Side-chain replacements in a minibinder against carbon monoxide dehydrogenase

The starting design is a helical minibinder of 67 residues that sits across a patch of helix, strand and loop on its target, carbon monoxide dehydrogenase from Thermoproteaceae.

Target sequence, possibly a single domain of the protein: MKELHYSGSFTVNKPPSDVVNFITDLPRAIICIPNIINYEVLSKDKARVRFRVDLGNEVPIAELRRVTTDAHIELVSASGNEIRYKVDGRAAGSTISISLVIKVEGVNNGSRINWDATANLGRLLQMIGRFVNIDSLVKSISEDTIKGFIGCLSK

Starting binder: SPEEDIAAYATSLVLIRLMAKRPEGLAYIRKLYNDDDLLAEPFEPEDAHYAAIFKAALRVVIKEKDQ

Binder helix 1 lays Thr11, Val14, Leu15, Leu18 and Met19 on a hydrophobic surface that includes target Leu55, Val67, Ala92, Ile128 and Val132. From helix 2, Glu24, Tyr28 and Leu32 cover target Met127 and Phe131. Binder residues 41 to 43 meet target Arg123 and Leu124, Asp47 forms a salt bridge with target Arg90, and helix 4 contributes Tyr50 and Phe54.

All structures and outcomes here are computed, so experiments might tell a different story. Each step makes one replacement in the baseline, the best binder so far.

1. Relative to the starting baseline, Tyr28Asn sharply lowers predicted affinity. The tyrosine lies against target Met127 and Phe131, and a short, neutral amide probably offers little in exchange for that packing. The variant cannot be placed reliably on the target, so its contacts are unknown.

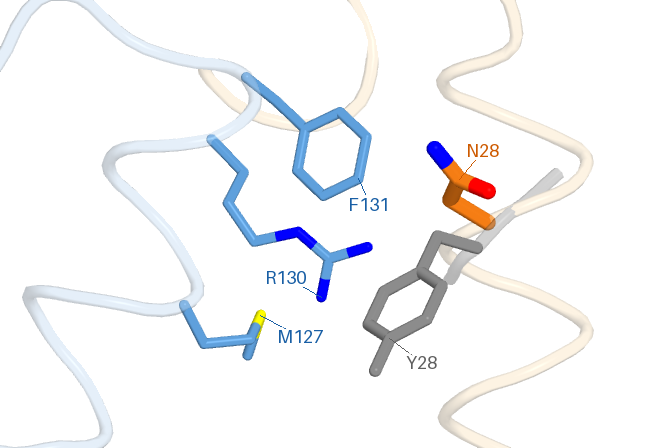
Tyr28Asn, laid onto the earlier pose, with the old side chain gray, the new one orange, and target Met127, Arg130 and Phe131 blue. Throughout, dashed lines are the polar contacts of just the one model drawn; the text follows the consensus of the predictions, so the two can differ.

2. For Leu32Lys, the prediction is much worse binding. Leucine rests on target Met127, whereas lysine finds no lasting partner, and binder Val14 and Met19 lose their contacts with target Leu55 and Val132, respectively. A charged group seems a poor neighbor for the methionine, and contacts gained elsewhere do not compensate.

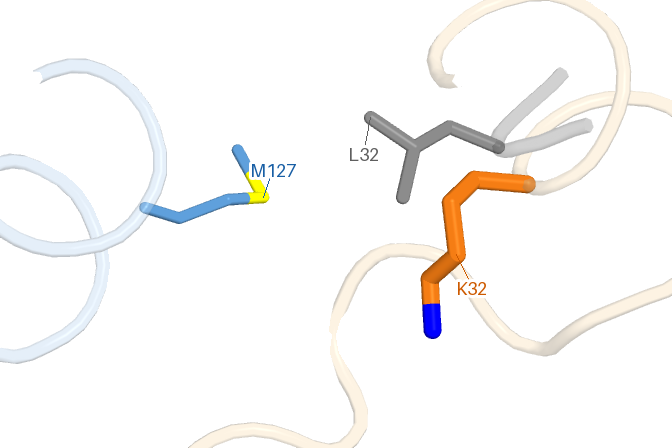
Leu32Lys beside target Met127.

3. The Pro42Tyr variant gains predicted affinity and becomes the baseline. In helix 3, tyrosine keeps the proline's contacts with target Arg123 and Leu124 and extends to Met127, while binder Tyr50 picks up target Arg90. The gain may come from broader coverage of the target helix, from lifting proline's backbone restrictions, or from both.

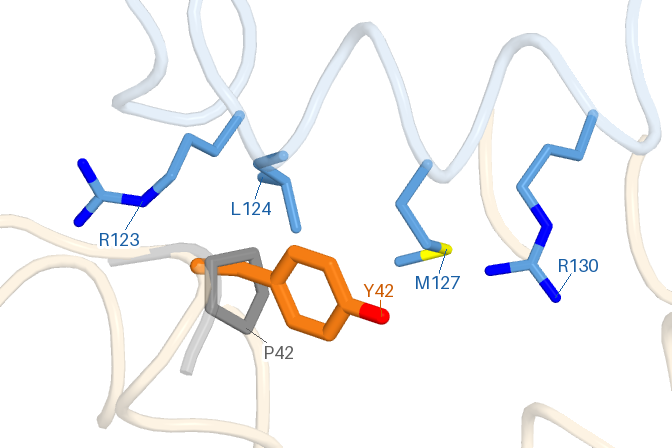
Pro42Tyr with target Arg123, Leu124, Met127 and Arg130.

4. Compared with the baseline, the binder carrying Ala8Val shows essentially no change in predicted affinity. On helix 1, valine turns a glancing touch on target Ala92 into real packing, but the extra nonpolar contact apparently adds little. Alanine stays.

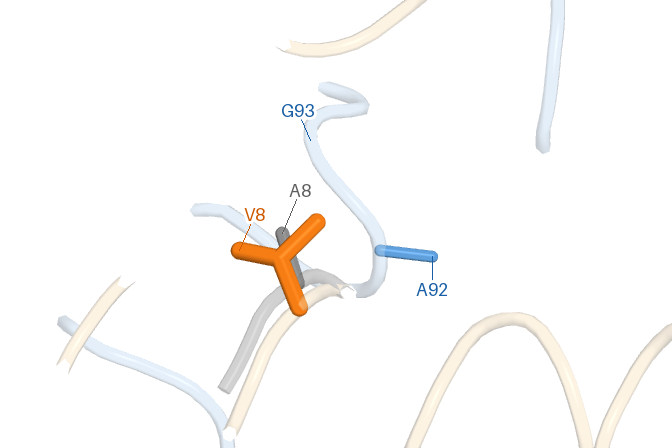
Ala8Val near target Ala92 and Gly93.

5. Arg22Ser keeps predicted affinity about at baseline. This arginine, in the loop after helix 1, only grazes target Phe131, and serine makes no persistent contact, so there is probably little to lose. The replacement is not kept.

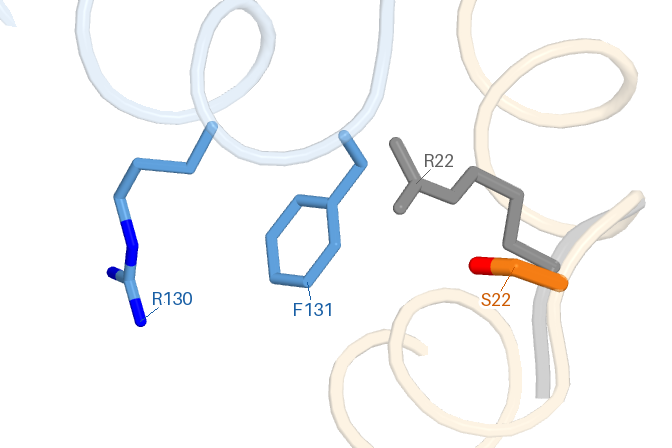
Arg22Ser with target Arg130 and Phe131.

6. For Tyr42Thr, the computed result is no real difference. Threonine still lies against target Leu124 and Met127, and trades packing on Arg123 for a hydrogen bond between its main chain and that of Leu124. Nearby contacts are both gained and lost. The aromatic ring thus looks dispensable, although Tyr42 remains in the baseline.

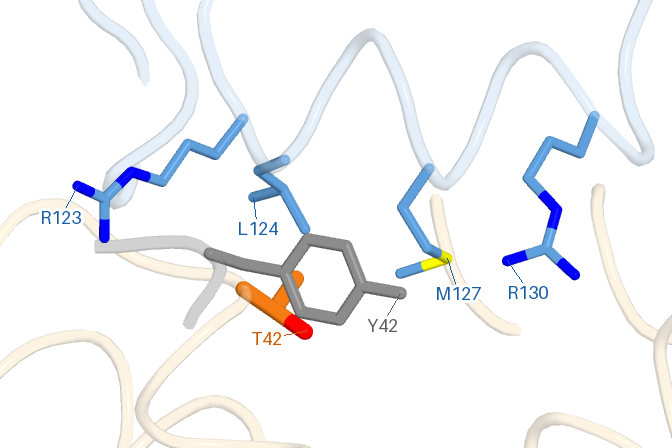
Tyr42Thr with target Arg123, Leu124, Met127 and Arg130.

7. The Glu41Leu variant roughly keeps its predicted affinity. Both residues make a backbone hydrogen bond from helix 3 to target Arg123. A main-chain interaction can survive a change from acidic to hydrophobic, which probably explains the tolerance. Glu41 is retained.

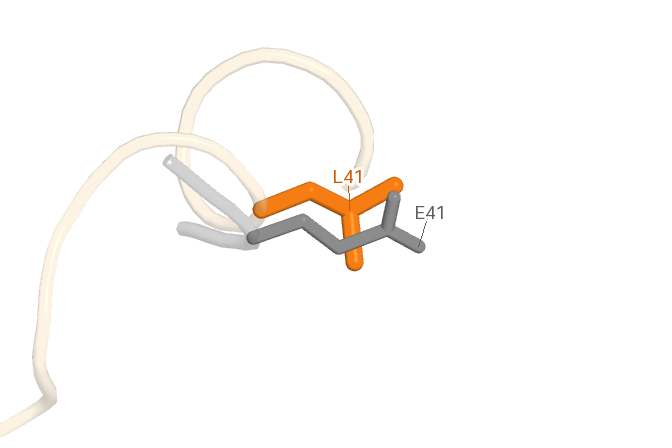
Glu41Leu, with no target residue near enough to be drawn.

8. Against the baseline, the binder carrying Tyr28Glu shows a gain in predicted affinity. Glutamate gives up the ring's contact with target Met127, stays against Phe131 and forms a salt bridge with Arg130. Since asparagine fares badly here, the likely benefit is charge with enough reach, more than polarity itself. Helix 1 also gains contacts with target Arg50, Arg65 and Val67. Glu28 is carried forward.

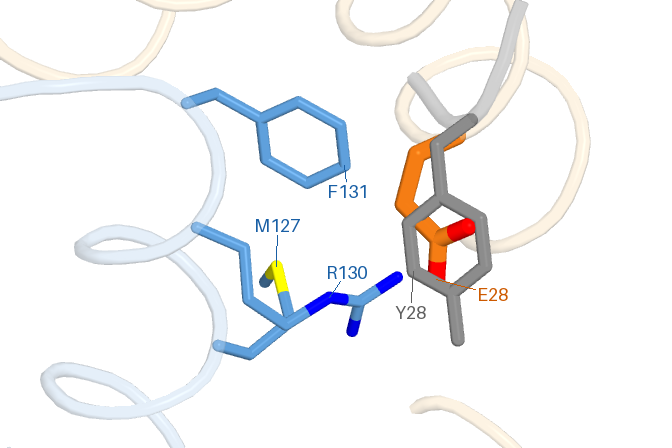
Tyr28Glu with target Met127, Arg130 and Phe131.

9. Glu3Ala leaves modelled affinity near baseline. Close to the start of helix 1, this residue hydrogen-bonds to target Arg50 through its backbone, and alanine does the same. The carboxylate appears to contribute little despite the neighboring positive charge. The baseline is unchanged.

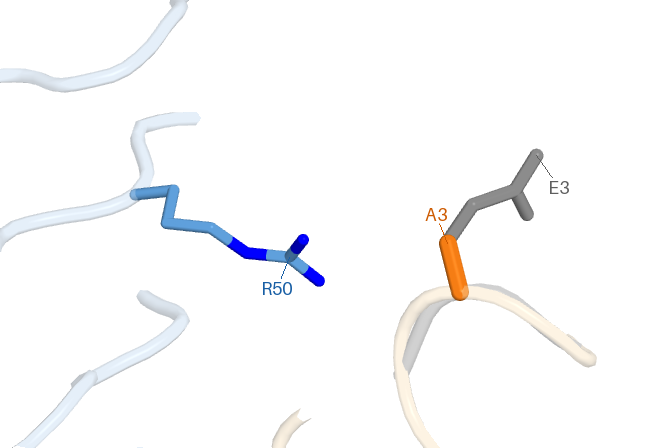
Glu3Ala beside target Arg50.

10. For Leu15Val, the prediction is weaker binding. From helix 1, leucine spans target Val67 and Ile128, but the shorter valine reaches only Ile128. The helix gains contacts around target Leu55 and Val59 while losing its hydrogen bonds to Arg50 and Thr68. This suggests that an underfilled hydrophobic site lets it settle less favorably.

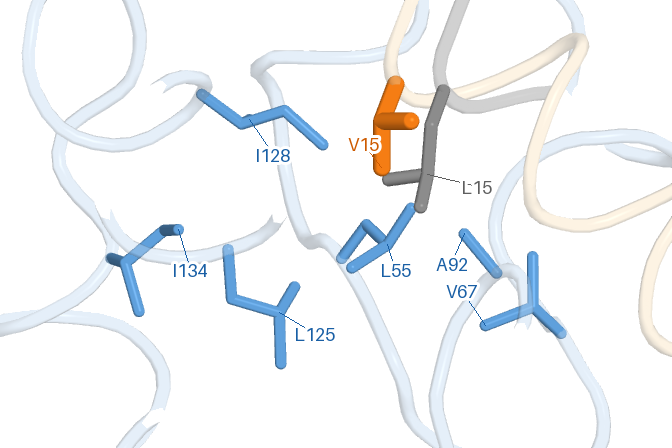
Leu15Val among target Leu55, Val67, Ala92, Leu125, Ile128 and Ile134.

11. The Leu15Phe variant gains predicted affinity and is the new baseline. The ring retains target Val67 and Ile128 and also meets Leu55, Ala92, Leu125 and Ile134. Valine, leucine and phenylalanine rank in order of size, as one would expect of a nonpolar pocket that leucine only partly fills.

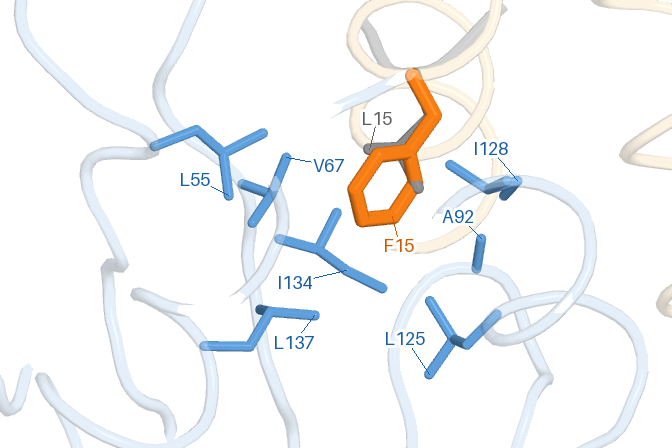
Leu15Phe among target Leu55, Val67, Ala92, Leu125, Ile128, Ile134 and Leu137.

12. Compared with the baseline, the binder carrying Lys21Glu shows no appreciable change in computed affinity. At the end of helix 1, the lysine now just brushes target Val59, and glutamate has no stable partner. The position seems too peripheral for a charge reversal to matter, and Lys21 stays.

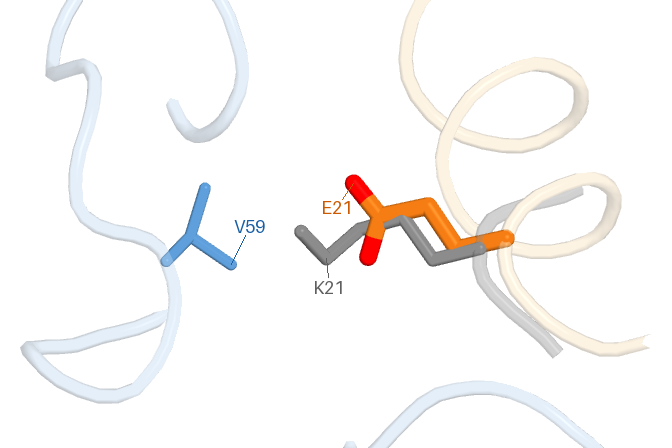
Lys21Glu near target Val59.

13. Ser12Leu drops predicted affinity far below baseline. Serine scarcely reaches target Ala92, whereas leucine presses against it. However, binder Glu3 loses its hydrogen bond to target Arg50, and binder Ala7 and Thr11 lose their hold on target Thr68. The added bulk probably props the beginning of helix 1 away from the target's strands.

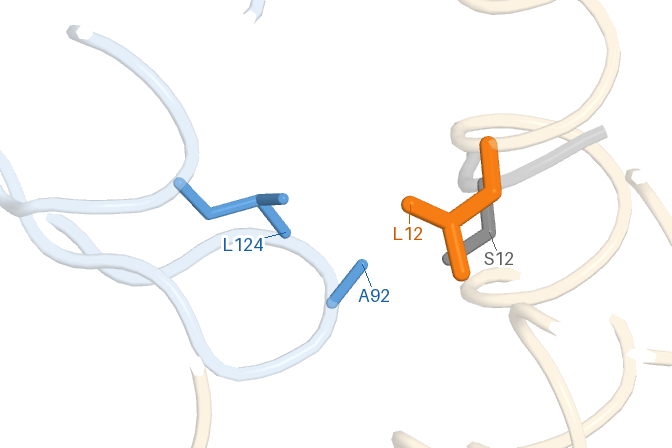
Ser12Leu with target Ala92 and Leu124.

14. For Tyr42Asp, the computed result is much weaker binding. Like threonine, aspartate gives up packing on target Arg123, keeps Leu124 and Met127, and makes the main-chain hydrogen bond to Leu124, so local contacts do not explain the loss. This time, though, the binder shifts, and helix 1 loses contacts with target Arg65, Val67 and Ala92. A carboxylate may be costly beside these nonpolar side chains, where neutral threonine is tolerated.

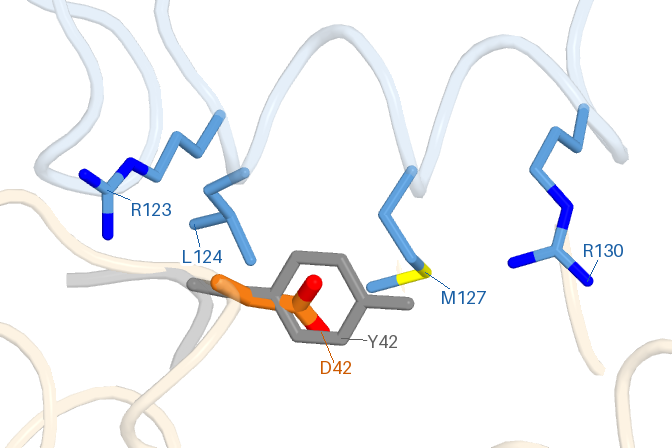
Tyr42Asp with target Arg123, Leu124, Met127 and Arg130.

15. The Val14Tyr variant loses predicted affinity. Valine sits against target Leu64, Arg65 and Val67, while tyrosine goes instead to Leu55, Glu58 and Val59. Despite some new packing elsewhere, helix 1 again loses its hydrogen bonds to target Arg50 and Thr68. The ring is probably too large for the valine's site and reseats the helix.

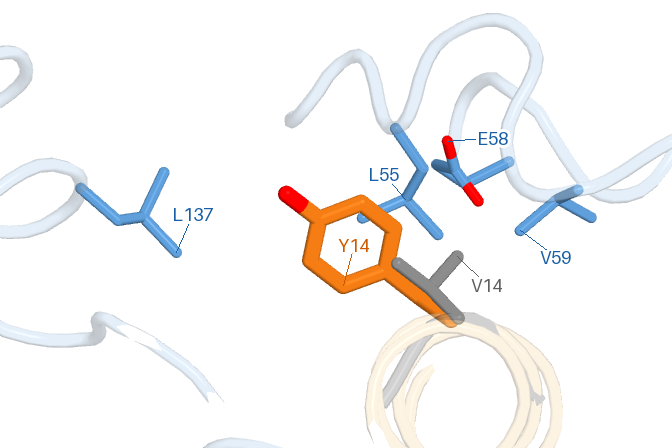
Val14Tyr, the old binder laid onto the new pose, with target Leu55, Glu58, Val59 and Leu137.

16. Against the baseline, the binder carrying Arg22Leu shows about the same predicted affinity. In this baseline the arginine hydrogen-bonds to the backbone of target Phe131, and leucine substitutes nonpolar contact with the same residue. Taken with the serine result, this suggests a permissive loop position. Arg22 remains.

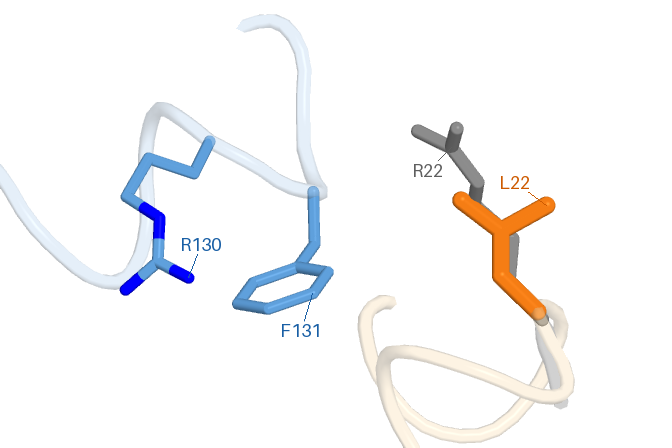
Arg22Leu with target Arg130 and Phe131.

17. Phe54Leu holds modelled affinity close to baseline. From helix 4, phenylalanine touches target Leu124 and Ile128, and leucine keeps only Leu124. Binder Phe43 gains target Gly93 but loses its hydrogen bond to Arg123, and binder Leu32 leaves target Met127. A smaller hydrophobic residue seems sufficient here, but Phe54 is retained.

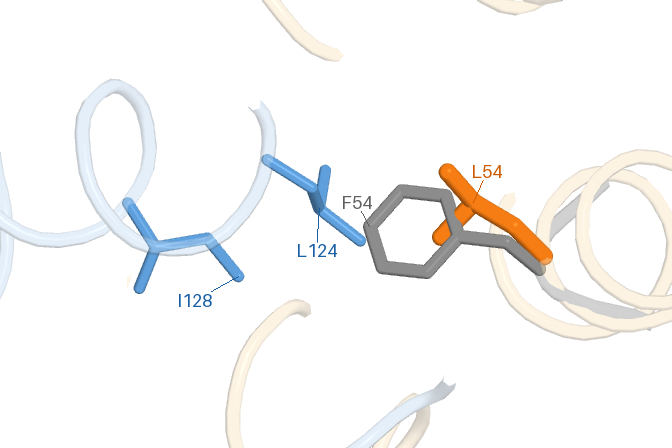
Phe54Leu beside target Leu124 and Ile128.

18. For Leu18Gln, the prediction is worse binding. Both side chains lie against target Val132 from helix 1, and binder Phe15 even gains target Ala91, so the contacts do not account for the loss. One possibility is the cost of stripping water from an amide in nonpolar surroundings. Leu18 stays.

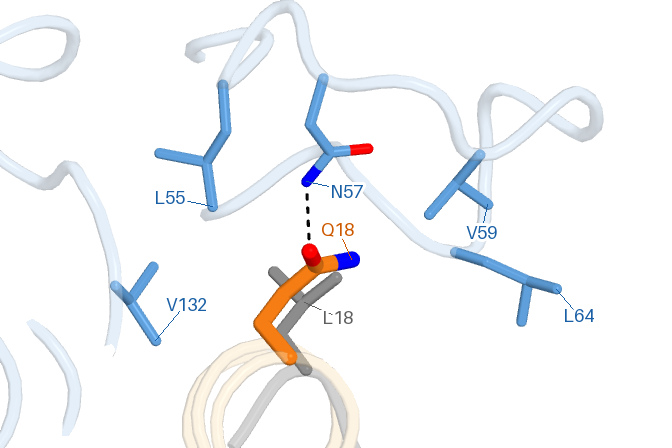
Leu18Gln with target Leu55, Asn57, Val59, Leu64 and Val132.

The best design overall is Leu15Phe + Tyr28Glu + Pro42Tyr. It is predicted to bind far better than the starting design, and its interface is modelled with confidence.

Final binder: SPEEDIAAYATSLVFIRLMAKRPEGLAEIRKLYNDDDLLAEYFEPEDAHYAAIFKAALRVVIKEKDQ

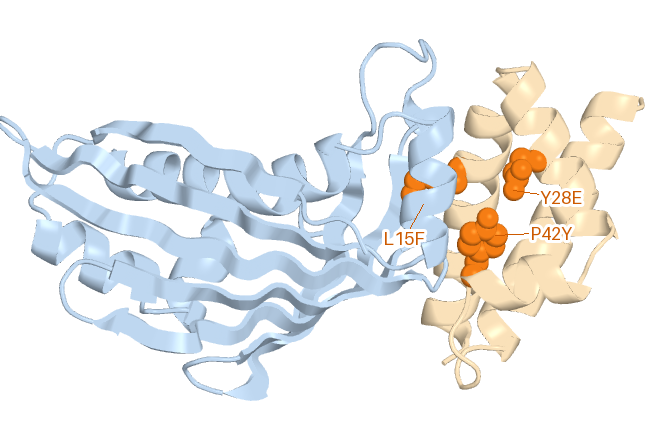
The final complex, with the target pale blue, the binder pale orange, and the side chains from Leu15Phe + Tyr28Glu + Pro42Tyr as orange spheres.

The predictions favor a binder that fills the target's hydrophobic pocket while keeping helix 1 seated on the neighboring strands. Binder position 15 does best with a large nonpolar side chain, phenylalanine among those tried, lodged between target Leu55, Val67, Leu125, Ile128 and Ile134. Around it, the preference is for a small residue at 12, a compact hydrophobic one at 14 and leucine at 18, with binder Glu3 and Thr11 keeping their hydrogen bonds to target Arg50 and Thr68.

Along the target helix from Arg123 to Phe131, the predictions favor glutamate at binder position 28 to pair with target Arg130, a nonpolar residue at 32, and neutral tyrosine or threonine at 42. Binder positions 3, 8, 21, 22, 41 and 54 tolerate the replacements tried. The changes to avoid are added bulk at 12 or 14, a smaller side chain at 15, glutamine at 18, asparagine at 28, and charged residues beside target Met127, specifically lysine at 32 and aspartate at 42.